A minibinder against a TfoX N-terminal domain

The surface our binder covered was a largely aromatic patch of strands and loops, edged with charged residues, on a TfoX N-terminal domain-containing protein from Gemmatimonadota. Every structure and outcome here was computed, and none was measured.

The target sequence: MALAHRRNDAYQVVRAAILAMPLVTTKRMFGADAFFTGNRMFAFLFDEAIVLKLPETERQDVLDTRQAKPFLTPDQSAFGRWVETPILGSEAASRSIRLAAAAHALARSPQHDGPRKRRRLSRRRAVAVE

The starting binder, which met it with two helices: QELEEKKKKLKEYVLKQLRKQGRMFFYEFMIKVLQIAAELEEQGEEEGEEEEAEKEEEEIFQKLEKEYQKVMSKILKEYRKDMKKIEKENQ

Co-folded model of the target and the binder:
């Protein structure tokens, strides 16, 4: 079932551009394409939009110019640096690819969302999702 | 004729509701994944246990994907039932 996932020209163009970036892998999650580099999710492409984790300055830029909106939790608060922007239309698709490149660069950076080593990828205890 | 146009509009409405529900659950489940990833990031302590932590994270994500699929399956079943009802109306 692909209702949460649309296979349109803009979708395929944006998807292909992201997969062409260095060290990117993808996984289907909840009807969307999620994109990772080094086990860090930096984007997911869903329906007619893309959701991206941006550097703070770029995030402010796109929010101030209303090119994107915050990715919201159910209580209407912004979820970190994640933003959502439409992909339909050549201008929106091009913008989405540019923003995805910024998100990819952030995910490659040692300064990603705080130190990755501080996360200690080596040790995690799963919290029950029950 | 006019009946067929009403059926088309009803089908379009039902499809629109299905898409709205699908988007709602997508956001709900993706937020959960992102929250869990952030929490596991903070809990990691020692270098030598990263494979175990990654396995546990993957197991949680797989459970969430299964739950999402169950929710969407129920929604699709209702959609198909609604479509059958519309097709049968005033045959």
């Amino acid at each position: 079932m692909a209702l949460a996932h649309r296979r349109n020209d803009a979708y395929q163009v944006v998807r292909a551009a992201i997969l062409a970036m260095p060290l990117v892998t993808t996984k289907r999650m909840f009807g969307a394409d999620a994109f990772f580099t080094g086990n860090r999710m930096f984007a997911f492409l869903f329906d007619e939009a893309i959701v991206l984790k941006l550097p703070e300055t770029e995030r402010q830029d796109v929010l101030d110019t209303r090119q994107a909106k915050p990715f919201l939790t159910p209580d209407q608060s912004a979820f970190g640096r994640w933003v959502e922007t439409p992909i339909l239309g050549s201008e929106a698709a091009s913008r989405s690819i540019r923003l995805a490149a910024a998100a990819h660069a952030l995910a490659r950076s040692p300064q990603h969302d705080g130190p990755r080593k501080r996360r200690r990828l080596s040790r995690r205890r799963a919290v029950a999702v029950e | 004729q006019e009946l067929e146009e009403k059926k088309k509009k009803l089908k379009e409405y039902v499809l629109k509701q299905l898409r709205k529900q699908g988007r709602m659950f997508f956001y709900e489940f993706m937020i959960k994944v992102l929250q869990i990833a952030a929490e596991l990031e903070e809990q990691g302590e020692e270098e030598g246990e990263e494979e175990e932590a990654e396995k546990e994270e993957e197991e949680i994500f797989q459970k969430l994907e299964k739950e999402y699929q169950k929710v969407m399956s129920k929604i699709l079943k209702e959609y198909r039932k609604d479509m059958k009802k519309i097709e049968k109306e005033n045959q």

Each variant was made from the parent sequence, meaning the best design up to that point. Mutations were always in the binder.

Per the model, Glu41→Leu + Ala53→Trp + Glu65→Leu probably impaired recognition severely. Only Glu65, on the second helix, had been well engaged, lying against target Phe30 and hydrogen-bonding to its backbone. Leucine cannot make that bond, but with three mutations and no reliable pose, the cause stayed uncertain.

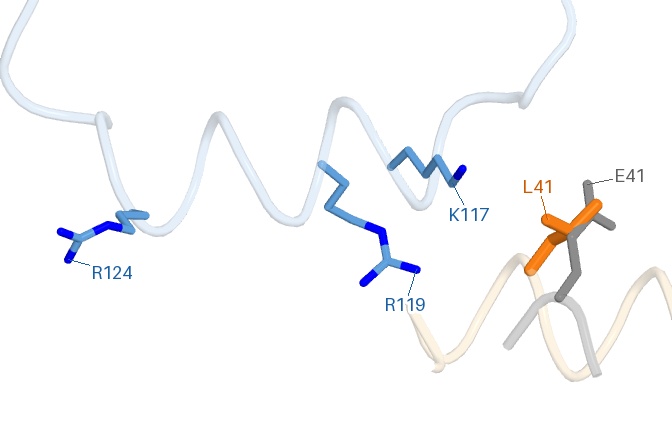
Glu41→Leu near target Lys117, Arg119 and Arg124, with the old side chain gray, the new one orange and target residues blue. Each close-up shows one of several predicted models, with close polar atoms joined by dashes; the text counts only contacts that most of the models share.

The variant Arg19→Lys + Arg23→Trp + Gln43→Gly, on the first helix, was predicted to preserve affinity. Both salt bridges to target Asp47 disappeared, while the tryptophan spread over target Phe46, Val51, Phe71 and Glu84. New packing may have offset the lost charge pairs. The parent sequence stayed unchanged.

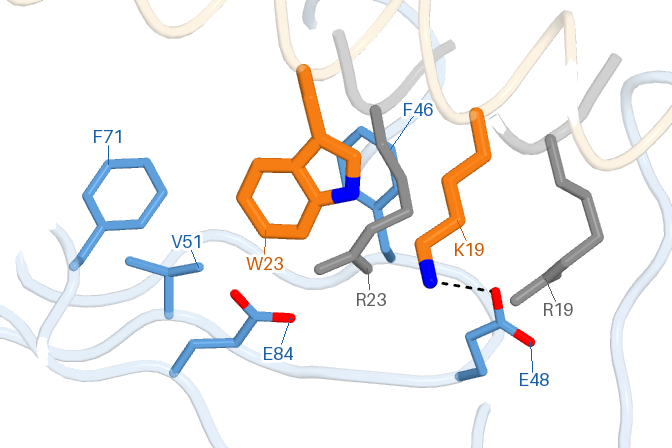
Arg23→Trp + Arg19→Lys near target Phe46, Val51, Phe71 and Glu84, with the old binder overlaid on the new pose.

With Glu41→Asp + Glu45→Ala, predicted binding went up. Late in the first helix, the shorter Asp41 formed a salt bridge with target Arg116, while Ala45 gave up a contact with target Arg123. The new charge pair may have helped, though neither mutation was tested alone. This became the parent sequence.

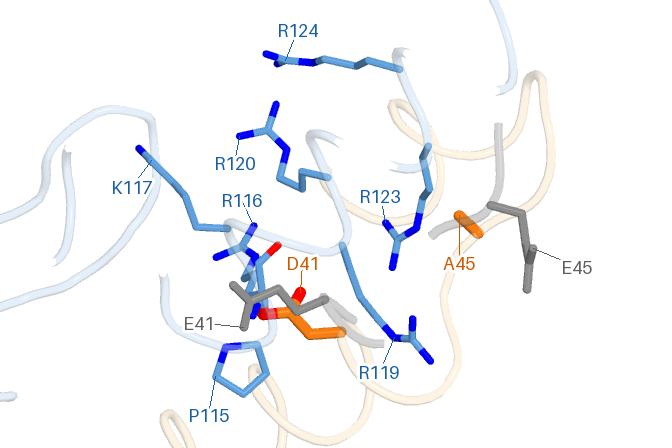
Glu41→Asp + Glu45→Ala near target Arg116, Arg123 and Arg124.

For this binder, Leu64→Lys was modelled as binding-neutral and was not kept. This second-helix position still rested against target Phe30, presumably because lysine's long hydrocarbon stem could stand in for leucine.

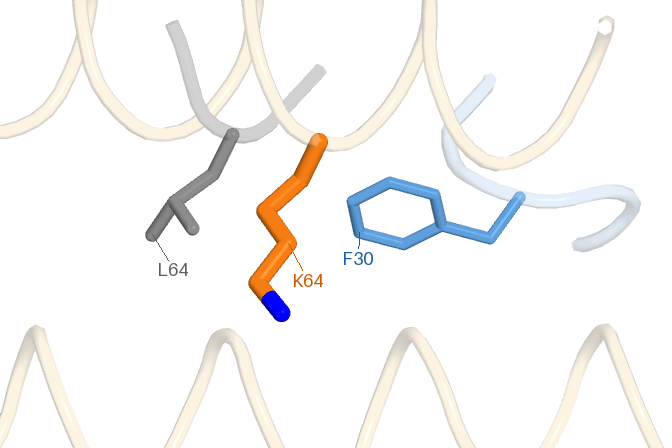
Leu64→Lys beside target Phe30.

Carrying Glu65→Lys, the binder was expected to attach less firmly. Lysine lost the hydrogen bond to the backbone of target Phe30 and only grazed that residue. Glutamate accepts hydrogen bonds whereas lysine donates them, suggesting that this target loop needed a well-placed acceptor.

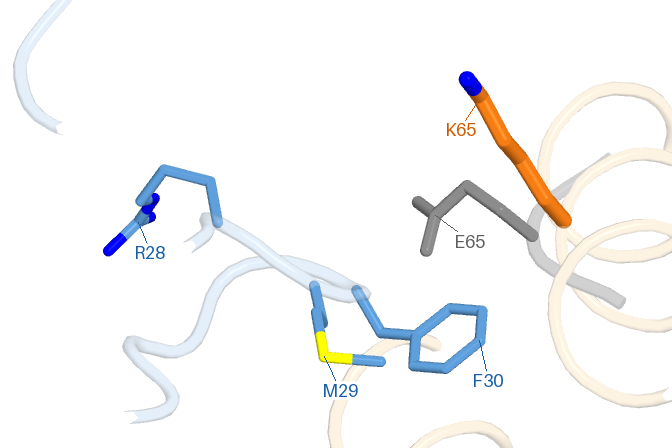
Glu65→Lys near target Arg28, Met29 and Phe30.

According to the model, Tyr68→Glu probably weakened recognition greatly. On the second helix, glutamate still touched target Phe30, but the tyrosine's backbone hydrogen bond was gone and the binder shifted. The ring likely supplied both a broad packing face and the reach to place its hydroxyl.

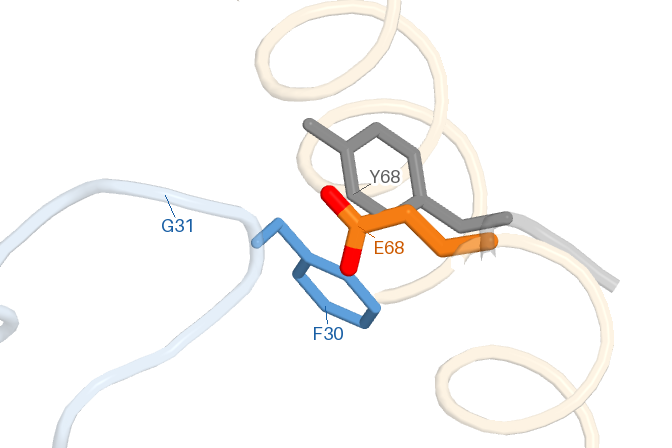
Tyr68→Glu beside target Phe30 and Gly31.

The variant Arg23→Trp + Glu65→Ser was computed to lower affinity sharply. The old residues had contacted target Phe46 and Phe30, respectively, and the new complex could not be placed reliably. Since Trp23 had been tolerated in another combination, suspicion fell on serine, perhaps too short to replace glutamate.

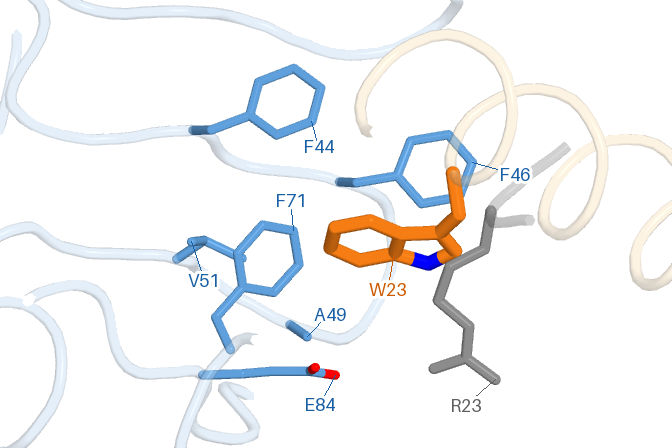
Arg23→Trp near target Phe44, Phe46, Phe71 and Glu84.

With Phe26→Glu + Ile31→Arg, predicted binding went far down. On the first helix, Phe26 had nestled among target Phe30, Ala32, Phe44 and Phe46, and Ile31 against target Phe71 and Phe79. No dependable pose emerged. Burying charges on such an oily surface was probably costly, though the two effects could not be separated.

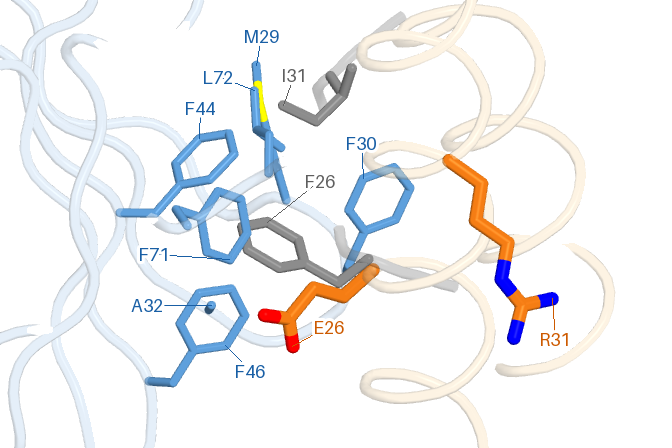
Phe26→Glu + Ile31→Arg near target Phe30, Phe44, Phe46 and Phe71.

For this binder, Arg23→Lys helped predicted binding. Lysine kept the arginine's contact with target Phe46 and added a salt bridge to target Glu84, while binder Tyr27 settled against target Phe44 and Val51. A slim stem with a charged tip apparently suited this junction of aromatic and acidic residues. Lys23 joined the parent sequence.

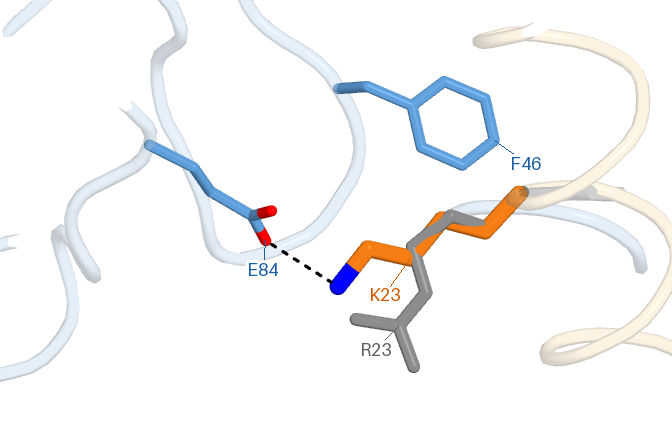
Arg23→Lys with target Phe46 and Glu84.

Carrying Gln17→Lys + Phe26→Ser + Val33→Tyr, all on the first helix, the binder was expected to attach far more firmly. Ser26 traded much of the phenylalanine's packing for a hydrogen bond to the backbone of target Phe30. The larger Tyr33 kept target Met29 and Phe30 and also reached Met41, while Lys17 made no lasting contact. In the shifted pose, binder Arg19 paired with target Asp47 and Glu48. Any of these gains might have contributed, and all three mutations entered the parent sequence.

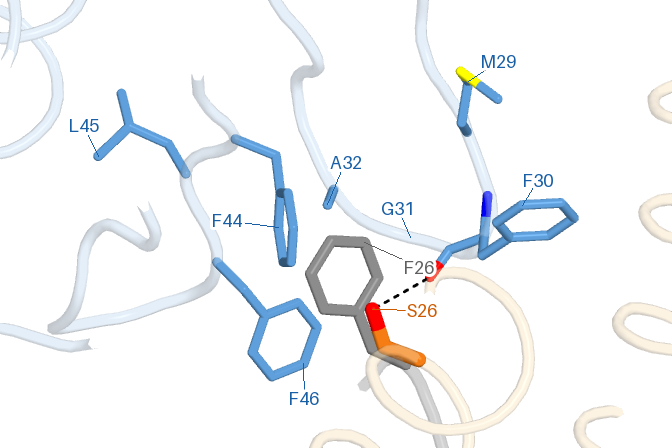
Phe26→Ser near target Phe30, Gly31, Phe44 and Phe46.

Per the model, Gly22→Leu + Gln35→Ile + Glu56→Lys probably left recognition intact. On the first helix, position 22 still only brushed target Phe46, and isoleucine lay against target Phe79 as glutamine had. Position 56, on the second, stayed out of contact. The added hydrophobicity brought no evident benefit, and the variant was set aside.

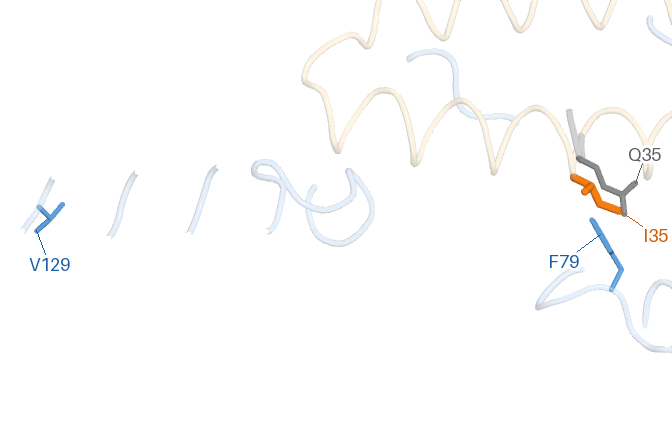
Gln35→Ile near target Phe79 and Val129.

The variant Ser26→Ile + Phe29→Ser + Tyr68→Leu was predicted to lower affinity greatly. Ile26 and Ser29 still touched target Phe30, but Leu68 lost contact, and the backbone hydrogen bonds from positions 26 and 68 both vanished. So did the salt bridges of binder Arg19. Nonpolar replacements seemed unable to satisfy the target loop, although removing the binder's Phe29 ring could also have mattered.

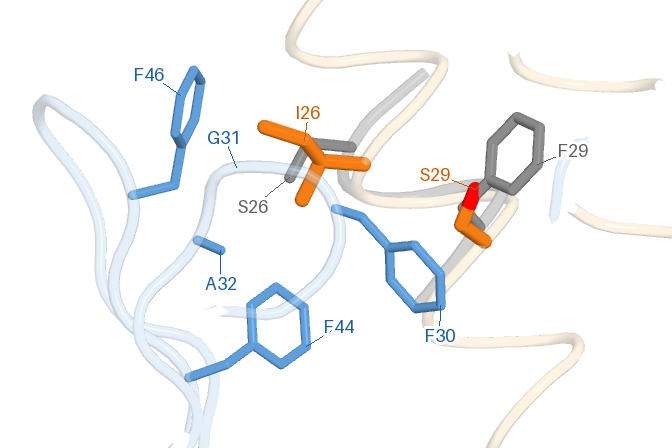
Ser26→Ile + Phe29→Ser near target Phe30, Gly31 and Phe46.

With Arg19→Leu + Lys23→Ile + Glu65→Met, computed binding went down. The first two mutations removed salt bridges to target Asp47, Glu48 and Glu84. Methionine stayed against target Phe30 without the hydrogen bond. Each swap cost a polar interaction, so the blame may have been shared.

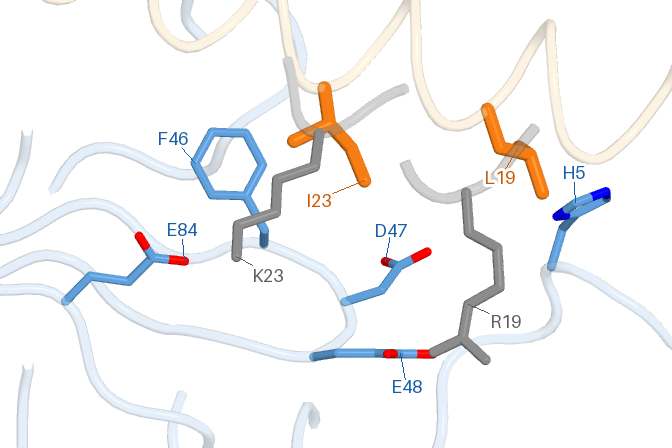
Arg19→Leu + Lys23→Ile near target Phe46, Asp47, Glu48 and Glu84.

For this binder, Glu46→Tyr was predicted to be neutral and was not retained. Neither side chain held a contact from this spot late in the first helix, so the ring apparently had nothing to work with.

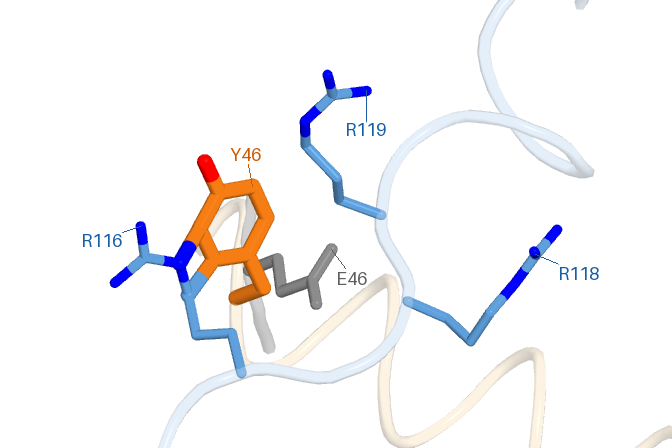
Glu46→Tyr with target Arg116, Arg118 and Arg119, the old binder overlaid on the new pose.

Carrying Lys23→Met + Leu34→Phe + Glu65→Asn, the binder was expected to attach far less firmly. On the first helix, Phe34 added target Phe44 to its neighbours, but Met23 lost the salt bridge to target Glu84. The shorter Asn65 lost the hydrogen bond to target Phe30. Those losses plausibly outweighed any extra packing.

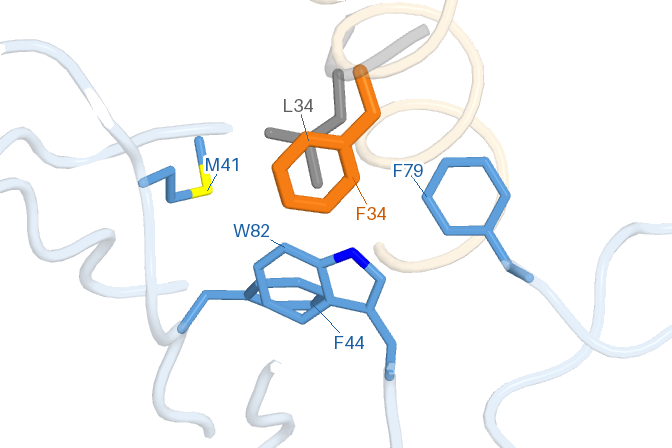
Leu34→Phe among target Met41, Phe44, Phe79 and Trp82, with the old binder overlaid on the new pose.

In the model, Asp41→Glu + Glu54→Arg + Phe61→Arg probably left recognition unchanged. Positions 41 and 54 remained near target Asn39. Arg61, on the second helix, kept target Met29 but lost Phe30 and sat near the like charge of target Lys27. The contacts did not explain this tolerance, and the parent sequence stood.

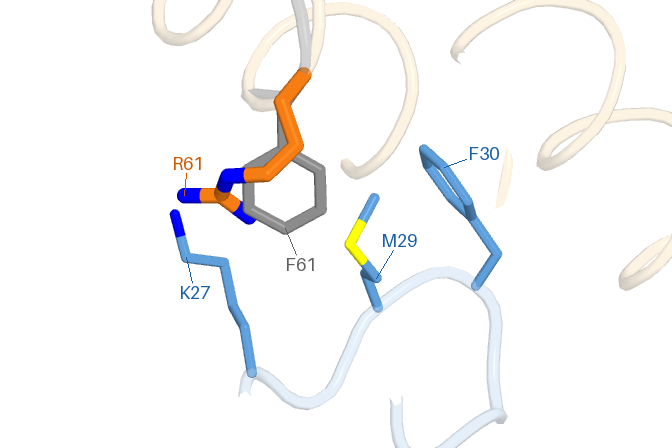
Phe61→Arg near target Lys27, Met29 and Phe30, with the old binder overlaid on the new pose.

The variant Tyr27→His + Leu64→Trp + Tyr68→Leu was computed to reduce affinity steeply. Tyr27 had lain across target Phe44, Phe46, Val51 and Phe71 and hydrogen-bonded to Glu84, while the other two had met target Phe30. No trustworthy pose remained. Replacing Tyr68 had been damaging before, so the other mutations could not be judged individually.

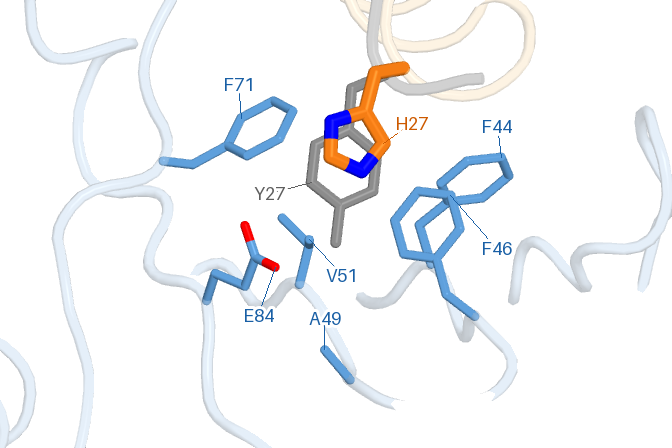
Tyr27→His near target Phe44, Phe46, Val51, Phe71 and Glu84.

With Glu42→Arg, predicted binding stayed put. This first-helix glutamate had only skimmed target Arg125, and arginine found no regular partner, so there was probably little to lose. The mutation was not kept.

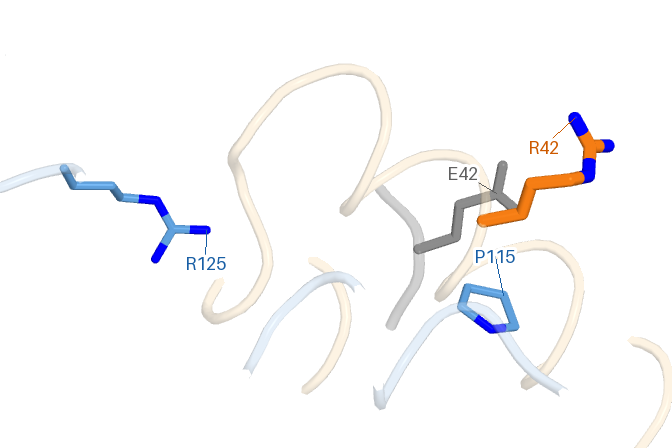
Glu42→Arg near target Pro115 and Arg125.

The best design overall carried Gln17→Lys + Arg23→Lys + Phe26→Ser + Val33→Tyr + Glu41→Asp + Glu45→Ala. It was predicted to bind far better than the start, with a confidently modelled interface.

Its sequence: QELEEKKKKLKEYVLKKLRKQGKMFSYEFMIKYLQIAAELDEQGAEEGEEEEAEKEEEEIFQKLEKEYQKVMSKILKEYRKDMKKIEKENQ

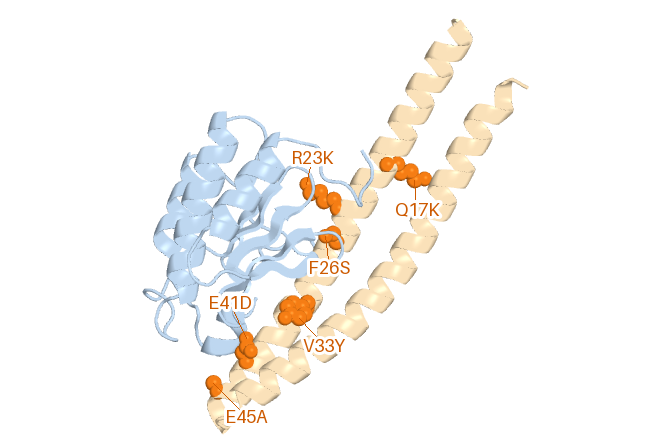
The final complex, with the target pale blue, the binder pale orange and side chains that differ from the start as orange spheres.

So what did this target want? The predictions favored hydrogen bonds to the backbone of its Phe30, supplied by a small hydroxyl at binder position 26, glutamate at 65 and tyrosine at 68. The evidence was strongest for the latter two, where every variant with a replacement fared worse, including single mutations.

Around those bonds, the favored design covered the target's aromatic and methionine side chains with binder Tyr27, Phe29, Met30, Ile31, Tyr33 and Leu34. At the acidic edge, it placed binder Arg19 by target Asp47 and Glu48, and binder Lys23 by target Glu84, where lysine did better than arginine.

Binder positions 42 and 46 tolerated change, and 64 accepted lysine. The predictions argued against charging positions 26 and 31 together, and above all against giving up the hydrogen bonds to the target's Phe30 loop, even when the replacement still touched it.